# Fitting a minibinder to a WYL domain-containing protein

This site on a WYL domain-containing protein from Sphingomonas poses a mixed chemical problem. Nonpolar side chains sit right beside charged ones, so a binder has to cover the greasy surface while leaving the charges access to water or a polar partner. All structures and outcomes below were computed, and none was measured.

Target sequence: MTDDAPTAEAPRTPAPVDPGATPVVLEAIVKQLCVAATYNRQEVTLAPHILYTRHGELYVDGVVLEREGRPPKELKLGTFKLAGLHPLRITARRFERSGLFRPGEPRYRGETLMAVAD

Starting binder: GRVVRFRRYKTPDGSVYEFYFFYNGGYLVVIMITPDNHPIFFEFPPKKRELLEAIWAPPSGPETEYSMEEFMELVSRRSPRFRERFERFLRELQ

Structure prediction before any mutation:
Amino acid sequence: MTDDAPTAEAPRTPAPVDPGATPVVLEAIVKQLCVAATYNRQEVTLAPHILYTRHGELYVDGVVLEREGRPPKELKLGTFKLAGLHPLRITARRFERSGLFRPGEPRYRGETLMAVAD
Amino acid sequence: GRVVRFRRYKTPDGSVYEFYFFYNGGYLVVIMITPDNHPIFFEFPPKKRELLEAIWAPPSGPETEYSMEEFMELVSRRSPRFRERFERFLRELQ
């Protein structure tokens, strides 16, 4: 299981955006609360650091804290298509901004909607 | 004057998010009120129109429009703290 979500899907018509996922991740980033979701048939818990766009699609980069209820051997910053994080729910677990998150990376330039405050 | 639009979204688990949005200097300003009554302020440049439509694709329920003056009265009634945070946010956009 990789931490990165493949961006293999290219919808021919715009897929409906689940508005519940967008407000939830925005709140979690601002409040620095971890979220839980199913992604690619696996339960994940992550610390969402940034919500951004690529070609009109929304992505979240977050530190993966658990997969299937187990912590990973090493912490990584994963990339998740927001539409694949469902059901997305905020947890009571707080997080601090991770050094794994580098907001100056080219993939974030000019397309960030919200990022964890420093 | 500016028109402030209001929309409301109820998640499947019953949580309520409220949205006020308007344009300021070409930017889209969005105020999201979380279920615990906490305002979060966003500013989006006009070039992100398609993204804005996707992000704020209509929450369920009717859209209501207010004048900016009506909105400021609503904000004041909601709480003086909310009004102070909103006015500070607008100043920081400068």

The 94-residue binder began with its sheet against a target helix. Binder Y17, F19, M32, I40 and F42 together covered target P23, L26, E27 and V30, while the binder's first helix reached target T53, L58 and E111. Each trial was built on and compared with the reference, meaning the best design so far. Edits always refer to binder residues.

## Trial 1: Y17→W/D36→A

Y17→W/D36→A ranked far lower than the starting design. On the binder's second strand, Y17 had packed against target P23 and hydrogen-bonded to target E27, while loop residue D36 had formed a salt bridge with target K31. The variant could not be placed reliably. Disrupting both polar links was a plausible cause, though the two edits could not be separated.

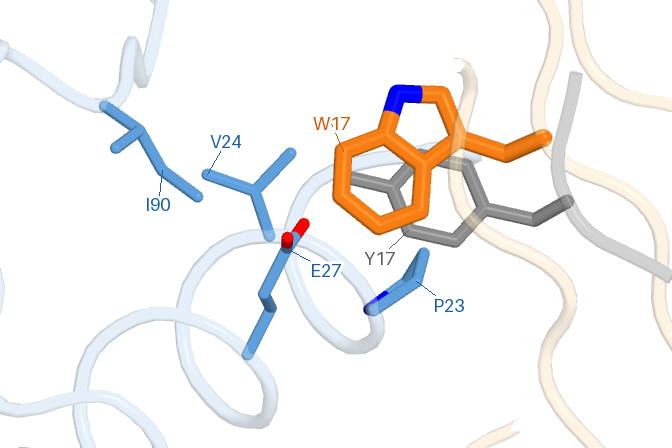
Y17→W, with the old side chain in gray, the new one in orange, and target P23, V24, E27 and I90 in blue. Only one of the repeated predictions is pictured each time, with dashes for its possible hydrogen bonds; a bond that most other predictions lack is treated as absent in the text.

## Trial 2: P12→E/L51→I

With P12→E/L51→I, the design ranked higher and became the reference. The binder's loop proline had made no lasting contact, whereas E12 reached target H86 and P87. In the first helix, I51 gave up leucine's contact with target T53. Elsewhere, binder T11 gained target V24 and binder F44 loosened from target L113, so the benefit may have come from several small adjustments.

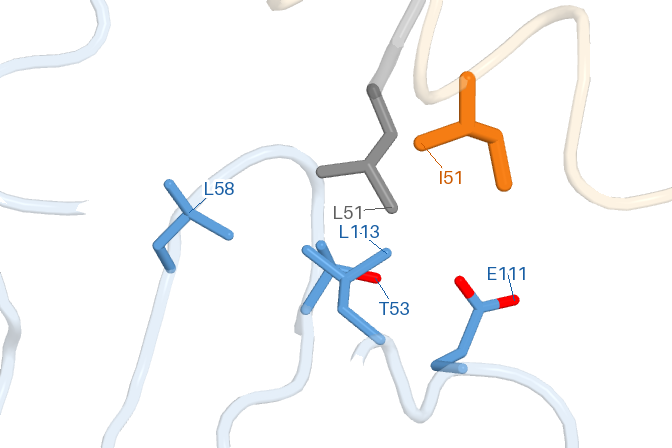
L51→I beside target T53, L58, E111 and L113.

## Trial 3: Y9→I/Y17→M

Y9→I/Y17→M ranked far worse than the new reference. On the first strand, I9 only grazed target P19 and P23, where tyrosine had packed. M17 still lay against target P23 and E27, but lost the contact with V24 and the hydrogen bond to E27, and the binder shifted. Methionine has no hydroxyl to offer a carboxylate, which may explain part of the drop.

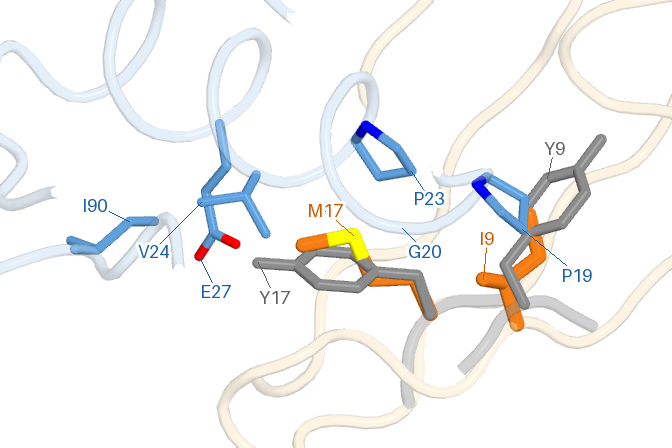
Y17→M and Y9→I near target P19, P23, V24 and E27.

## Trial 4: R7→K/Y17→K/P35→A/I55→T

The combination R7→K/Y17→K/P35→A/I55→T ranked far lower, and no dependable pose emerged. Binder R7 had lacked a steady contact, and P35 and I55 had touched the target only lightly, leaving Y17 as the main suspect. Lysine could in principle pair with target E27, but its flexible chain is a poor substitute for a flat ring.

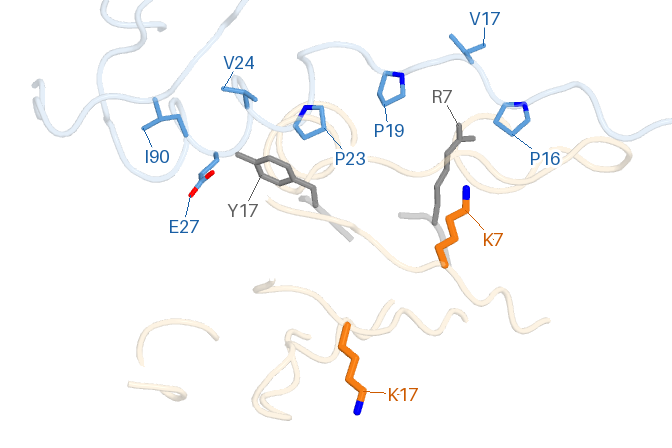
Y17→K and R7→K laid onto the reference pose, near target P19, P23, V24 and E27.

## Trial 5: R7→L/I40→P

R7→L/I40→P ranked far worse. Binder I40, on the fourth strand, had rested against target E27 and V30, while R7 had no regular partner. The variant's position on the target was uncertain. Proline lacks the backbone NH used in strand pairing, so it may have distorted the sheet as well as the packing.

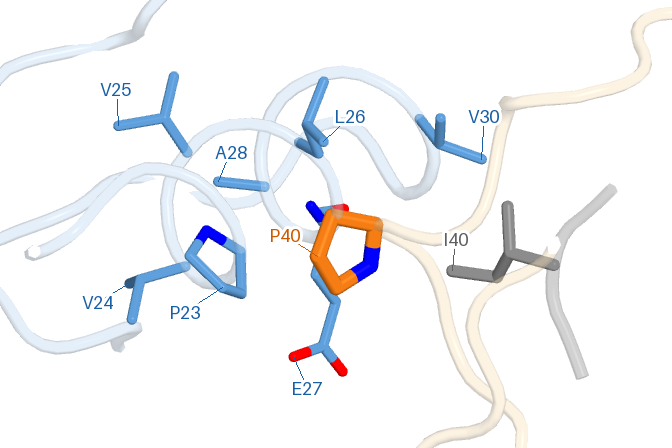
I40→P superimposed on the reference pose, facing target L26, E27 and V30.

## Trial 6: Y9→V/F42→L/F44→L/S60→K

Y9→V/F42→L/F44→L/S60→K ranked better, and all four edits were carried forward. On the fourth strand, L42 kept target L26 and M114 and exchanged V30 for L113. Binder L44 also settled against target L113, which phenylalanine had only brushed. V9 touched the target more lightly than tyrosine had, and loop position 60 stayed out of contact. The leucines may have fitted this nonpolar patch better, although neither was tested alone.

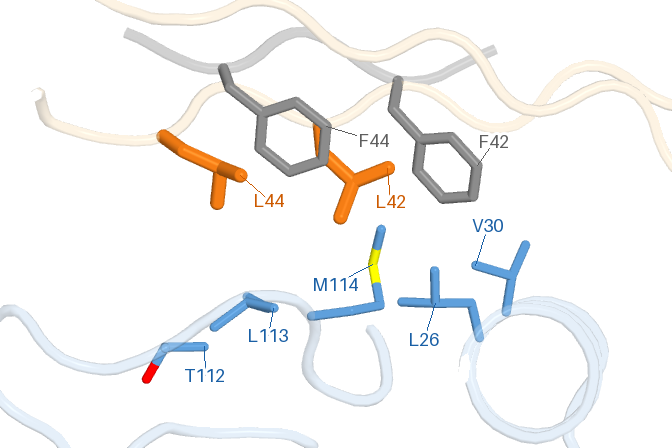
F42→L and F44→L with target L26, V30, L113 and M114.

## Trial 7: I40→M/K48→Y

Against this reference, I40→M/K48→Y ranked far lower. In the binder's first helix, K48 had hydrogen-bonded to target T53 and formed a salt bridge with target E111. Tyrosine spread onto target H55 and G56 but made neither bond, while M40 traded target E27 for L26. Binder K47 took over the bridge to E111, apparently without making up for the other changes.

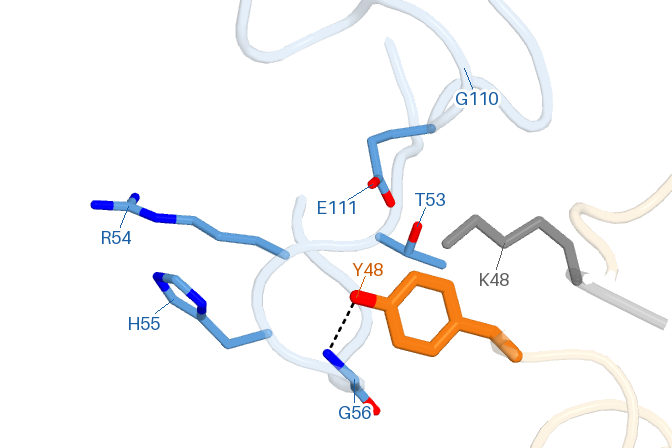
K48→Y among target T53, H55, G56 and E111.

## Trial 8: V9→A/Y17→A

The double edit V9→A/Y17→A ranked far worse. Binder A17 retained only a glancing contact with target P23, losing V24 and E27 altogether. The pose moved, and although A9 now packed against target P19, that probably offered little in exchange for the tyrosine's ring and hydrogen bond.

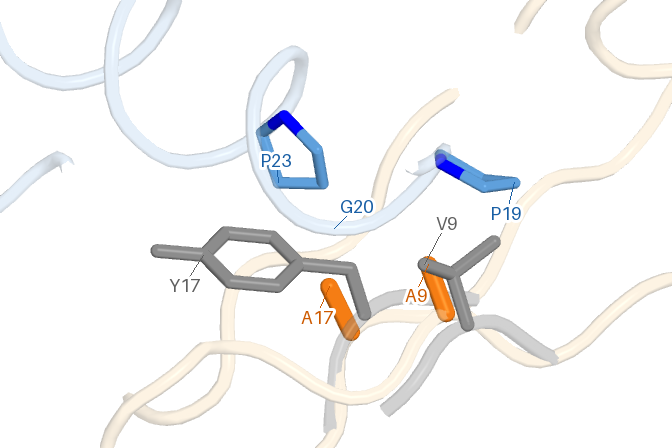
Y17→A and V9→A near target P19, G20 and P23, with the old binder laid onto the new pose.

## Trial 9: Y17→D/P35→K/D36→Q/I40→V

Y17→D/P35→K/D36→Q/I40→V ranked far lower and gave no trustworthy complex. In the reference pose, D17 would have put a negative charge beside target E27, and neutral Q36 could not have kept the salt bridge to target K31. Both were plausible liabilities, mixed here with a shorter side chain at binder position 40 and the loss of a loop proline.

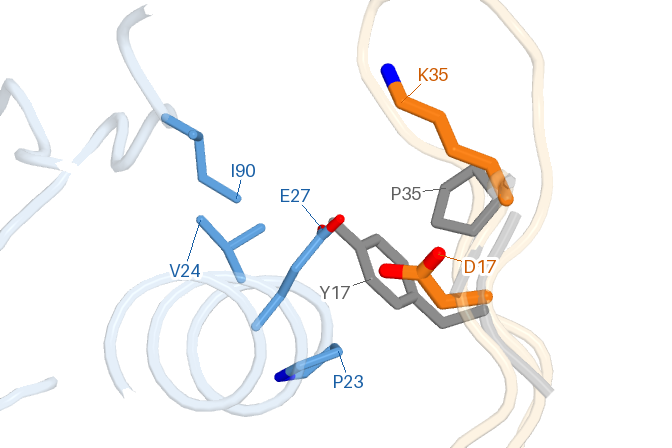
Y17→D and P35→K overlaid on the reference pose, with target P23, V24, E27 and I90.

## Trial 10: E12→K/P35→V/D36→E/P45→A

Four loop edits, E12→K/P35→V/D36→E/P45→A, together ranked far worse. Of the original binder residues, only D36 had made a firm contact, its bridge to target K31. The variant had no reliable pose to inspect. Moving that carboxylate, reversing a charge or loosening the loops by removing two prolines could each have contributed.

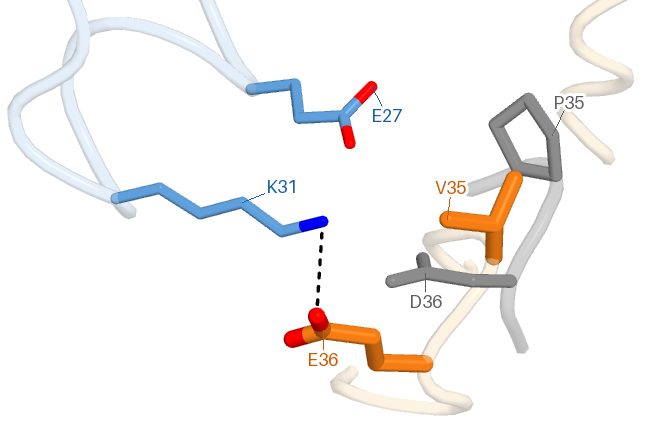
D36→E and P35→V next to target E27 and K31.

## Trial 11: F19→A/L44→F

F19→A/L44→F ranked about level with the reference and was not kept. On the second strand, A19 lost the ring's contact with target P23. Position 44 switched from target L113 to M114, and binder L42 lost target L26 and M114. New contacts, including binder R7 with target P19 and binder T11 with target V24, may have compensated.

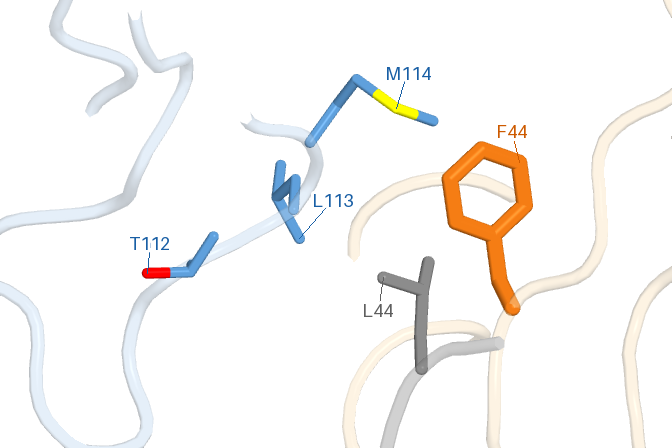
L44→F beside target T112, L113 and M114.

## Trial 12: R7→P/L44→P

R7→P/L44→P ranked lower. Position 7 had no steady contact before or after, but P44 gave up leucine's packing against target L113. Nearby, binder K48 lost its salt bridge to target E111 and its packing against T53, suggesting that strand prolines disturbed more than their own positions.

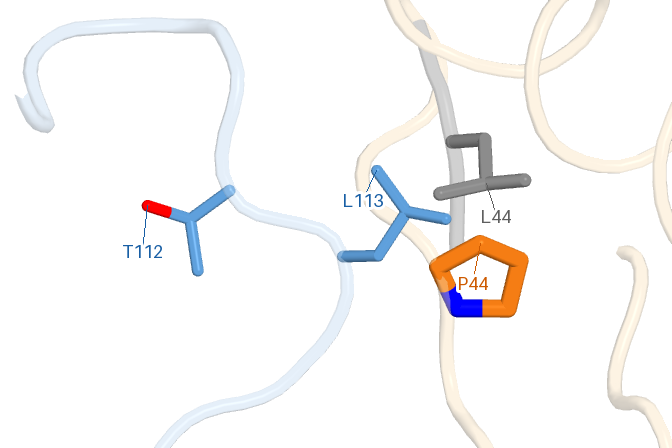
L44→P opposite target T112 and L113.

## Trial 13: T11→H/M32→F

The pair T11→H/M32→F ranked worse. On the first strand, H11 exchanged target G20 for V24 and added a hydrogen bond to the backbone of target L88. On the third, F32 kept target P23 and L26 but lost E27. A rigid ring may have fitted less well than methionine, though the contacts did not clearly explain the result.

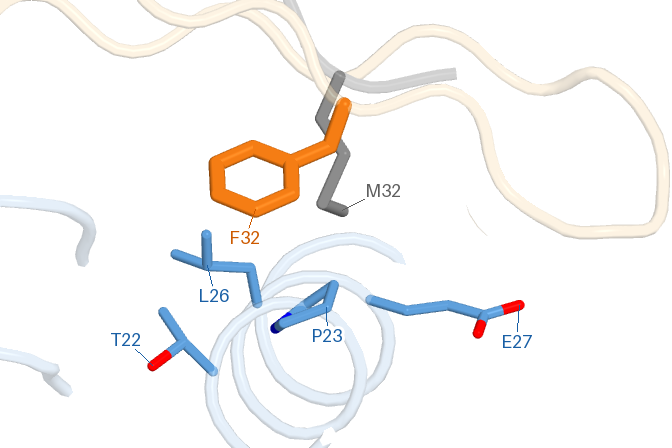
M32→F facing target T22, P23, L26 and E27.

## Trial 14: Y17→D/I55→T

With Y17→D/I55→T, the design ranked far lower and could not be positioned with confidence. Aspartate again replaced the hydrogen-bond donor to target E27 with a like charge. Threonine also put a polar group where the binder's helical I55 had met target L58, so either edit could have hurt.

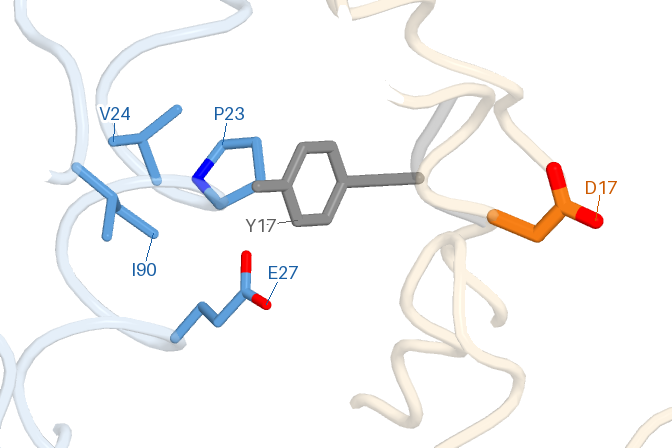
Y17→D placed on the reference pose, near target P23, V24, E27 and I90.

## Trial 15: D36→E/I51→V

D36→E/I51→V ranked worse. Binder E36 lost the salt bridge to target K31 yet stayed near the negative charge of target E27, and binder H38 also lost K31. Where I51 had packed against target T53, G56 and L58, valine only skimmed the first two. Both edits preserved chemical character, so side-chain length probably mattered at one or both positions.

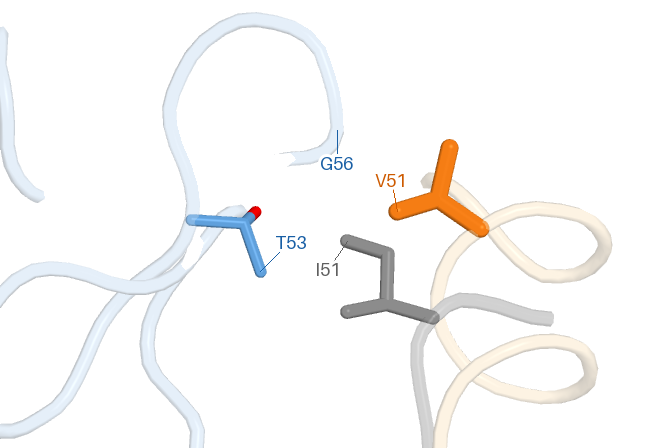
I51→V near target T53 and G56, with the old binder laid onto the new pose.

## Trial 16: K10→I/I33→L

K10→I/I33→L ranked higher and became the reference. Neither position, on the first and third strands, had a steady target contact before or after. Some packing elsewhere even disappeared, including binder M32 against target E27 and binder I55 against target L58, so the contacts did not explain the gain. Isoleucine favors strands and might have steadied the sheet.

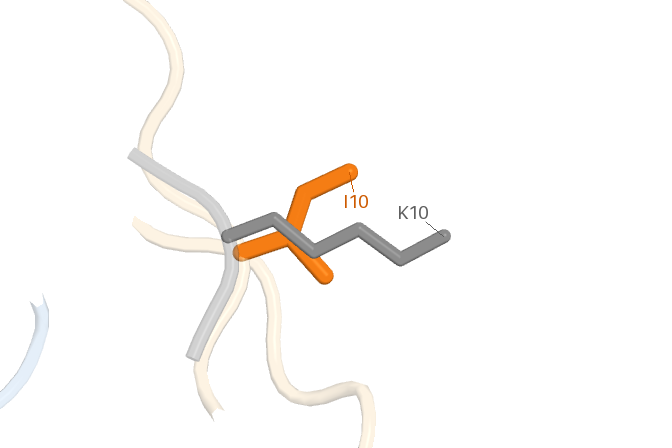
K10→I, with no target residue close enough to be drawn.

## The final design and what the target wants

The best design came from trial 16 and ranked far higher than the start. It carried Y9→V/K10→I/P12→E/I33→L/F42→L/F44→L/L51→I/S60→K.

Final binder: GRVVRFRRVITEDGSVYEFYFFYNGGYLVVIMLTPDNHPIFLELPPKKREILEAIWAPPKGPETEYSMEEFMELVSRRSPRFRERFERFLRELQ

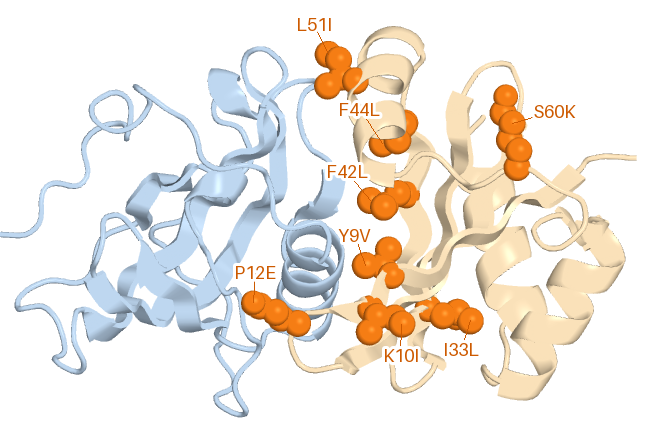
The final complex, with the target in pale blue, the binder in pale orange, and side chains that differ from the start as orange spheres.

The predictions favored tyrosine at binder position 17, with its ring over target P23 and V24 and a hydrogen bond to E27. Every variant that replaced it ranked far lower, although each carried other edits too. They also favored keeping the short carboxylate of binder D36 for target K31, and the amine of binder K48 for target T53 and E111.

Around these polar links, the favored packing was largely aliphatic: binder M32 against target P23 and L26, I40 against target V30, L42 against target L26, L113 and M114, and L52 against target L58 and L113. Binder W56 added a ring against target T22 and L26, whereas the rings at binder positions 9 and 19 appeared dispensable in some combinations.

On this computed evidence, mostly from combined edits, the things to avoid were prolines in the binder's strands, an acid at position 17, bulky aromatics at 32 or 48, and changes to the length or charge of D36.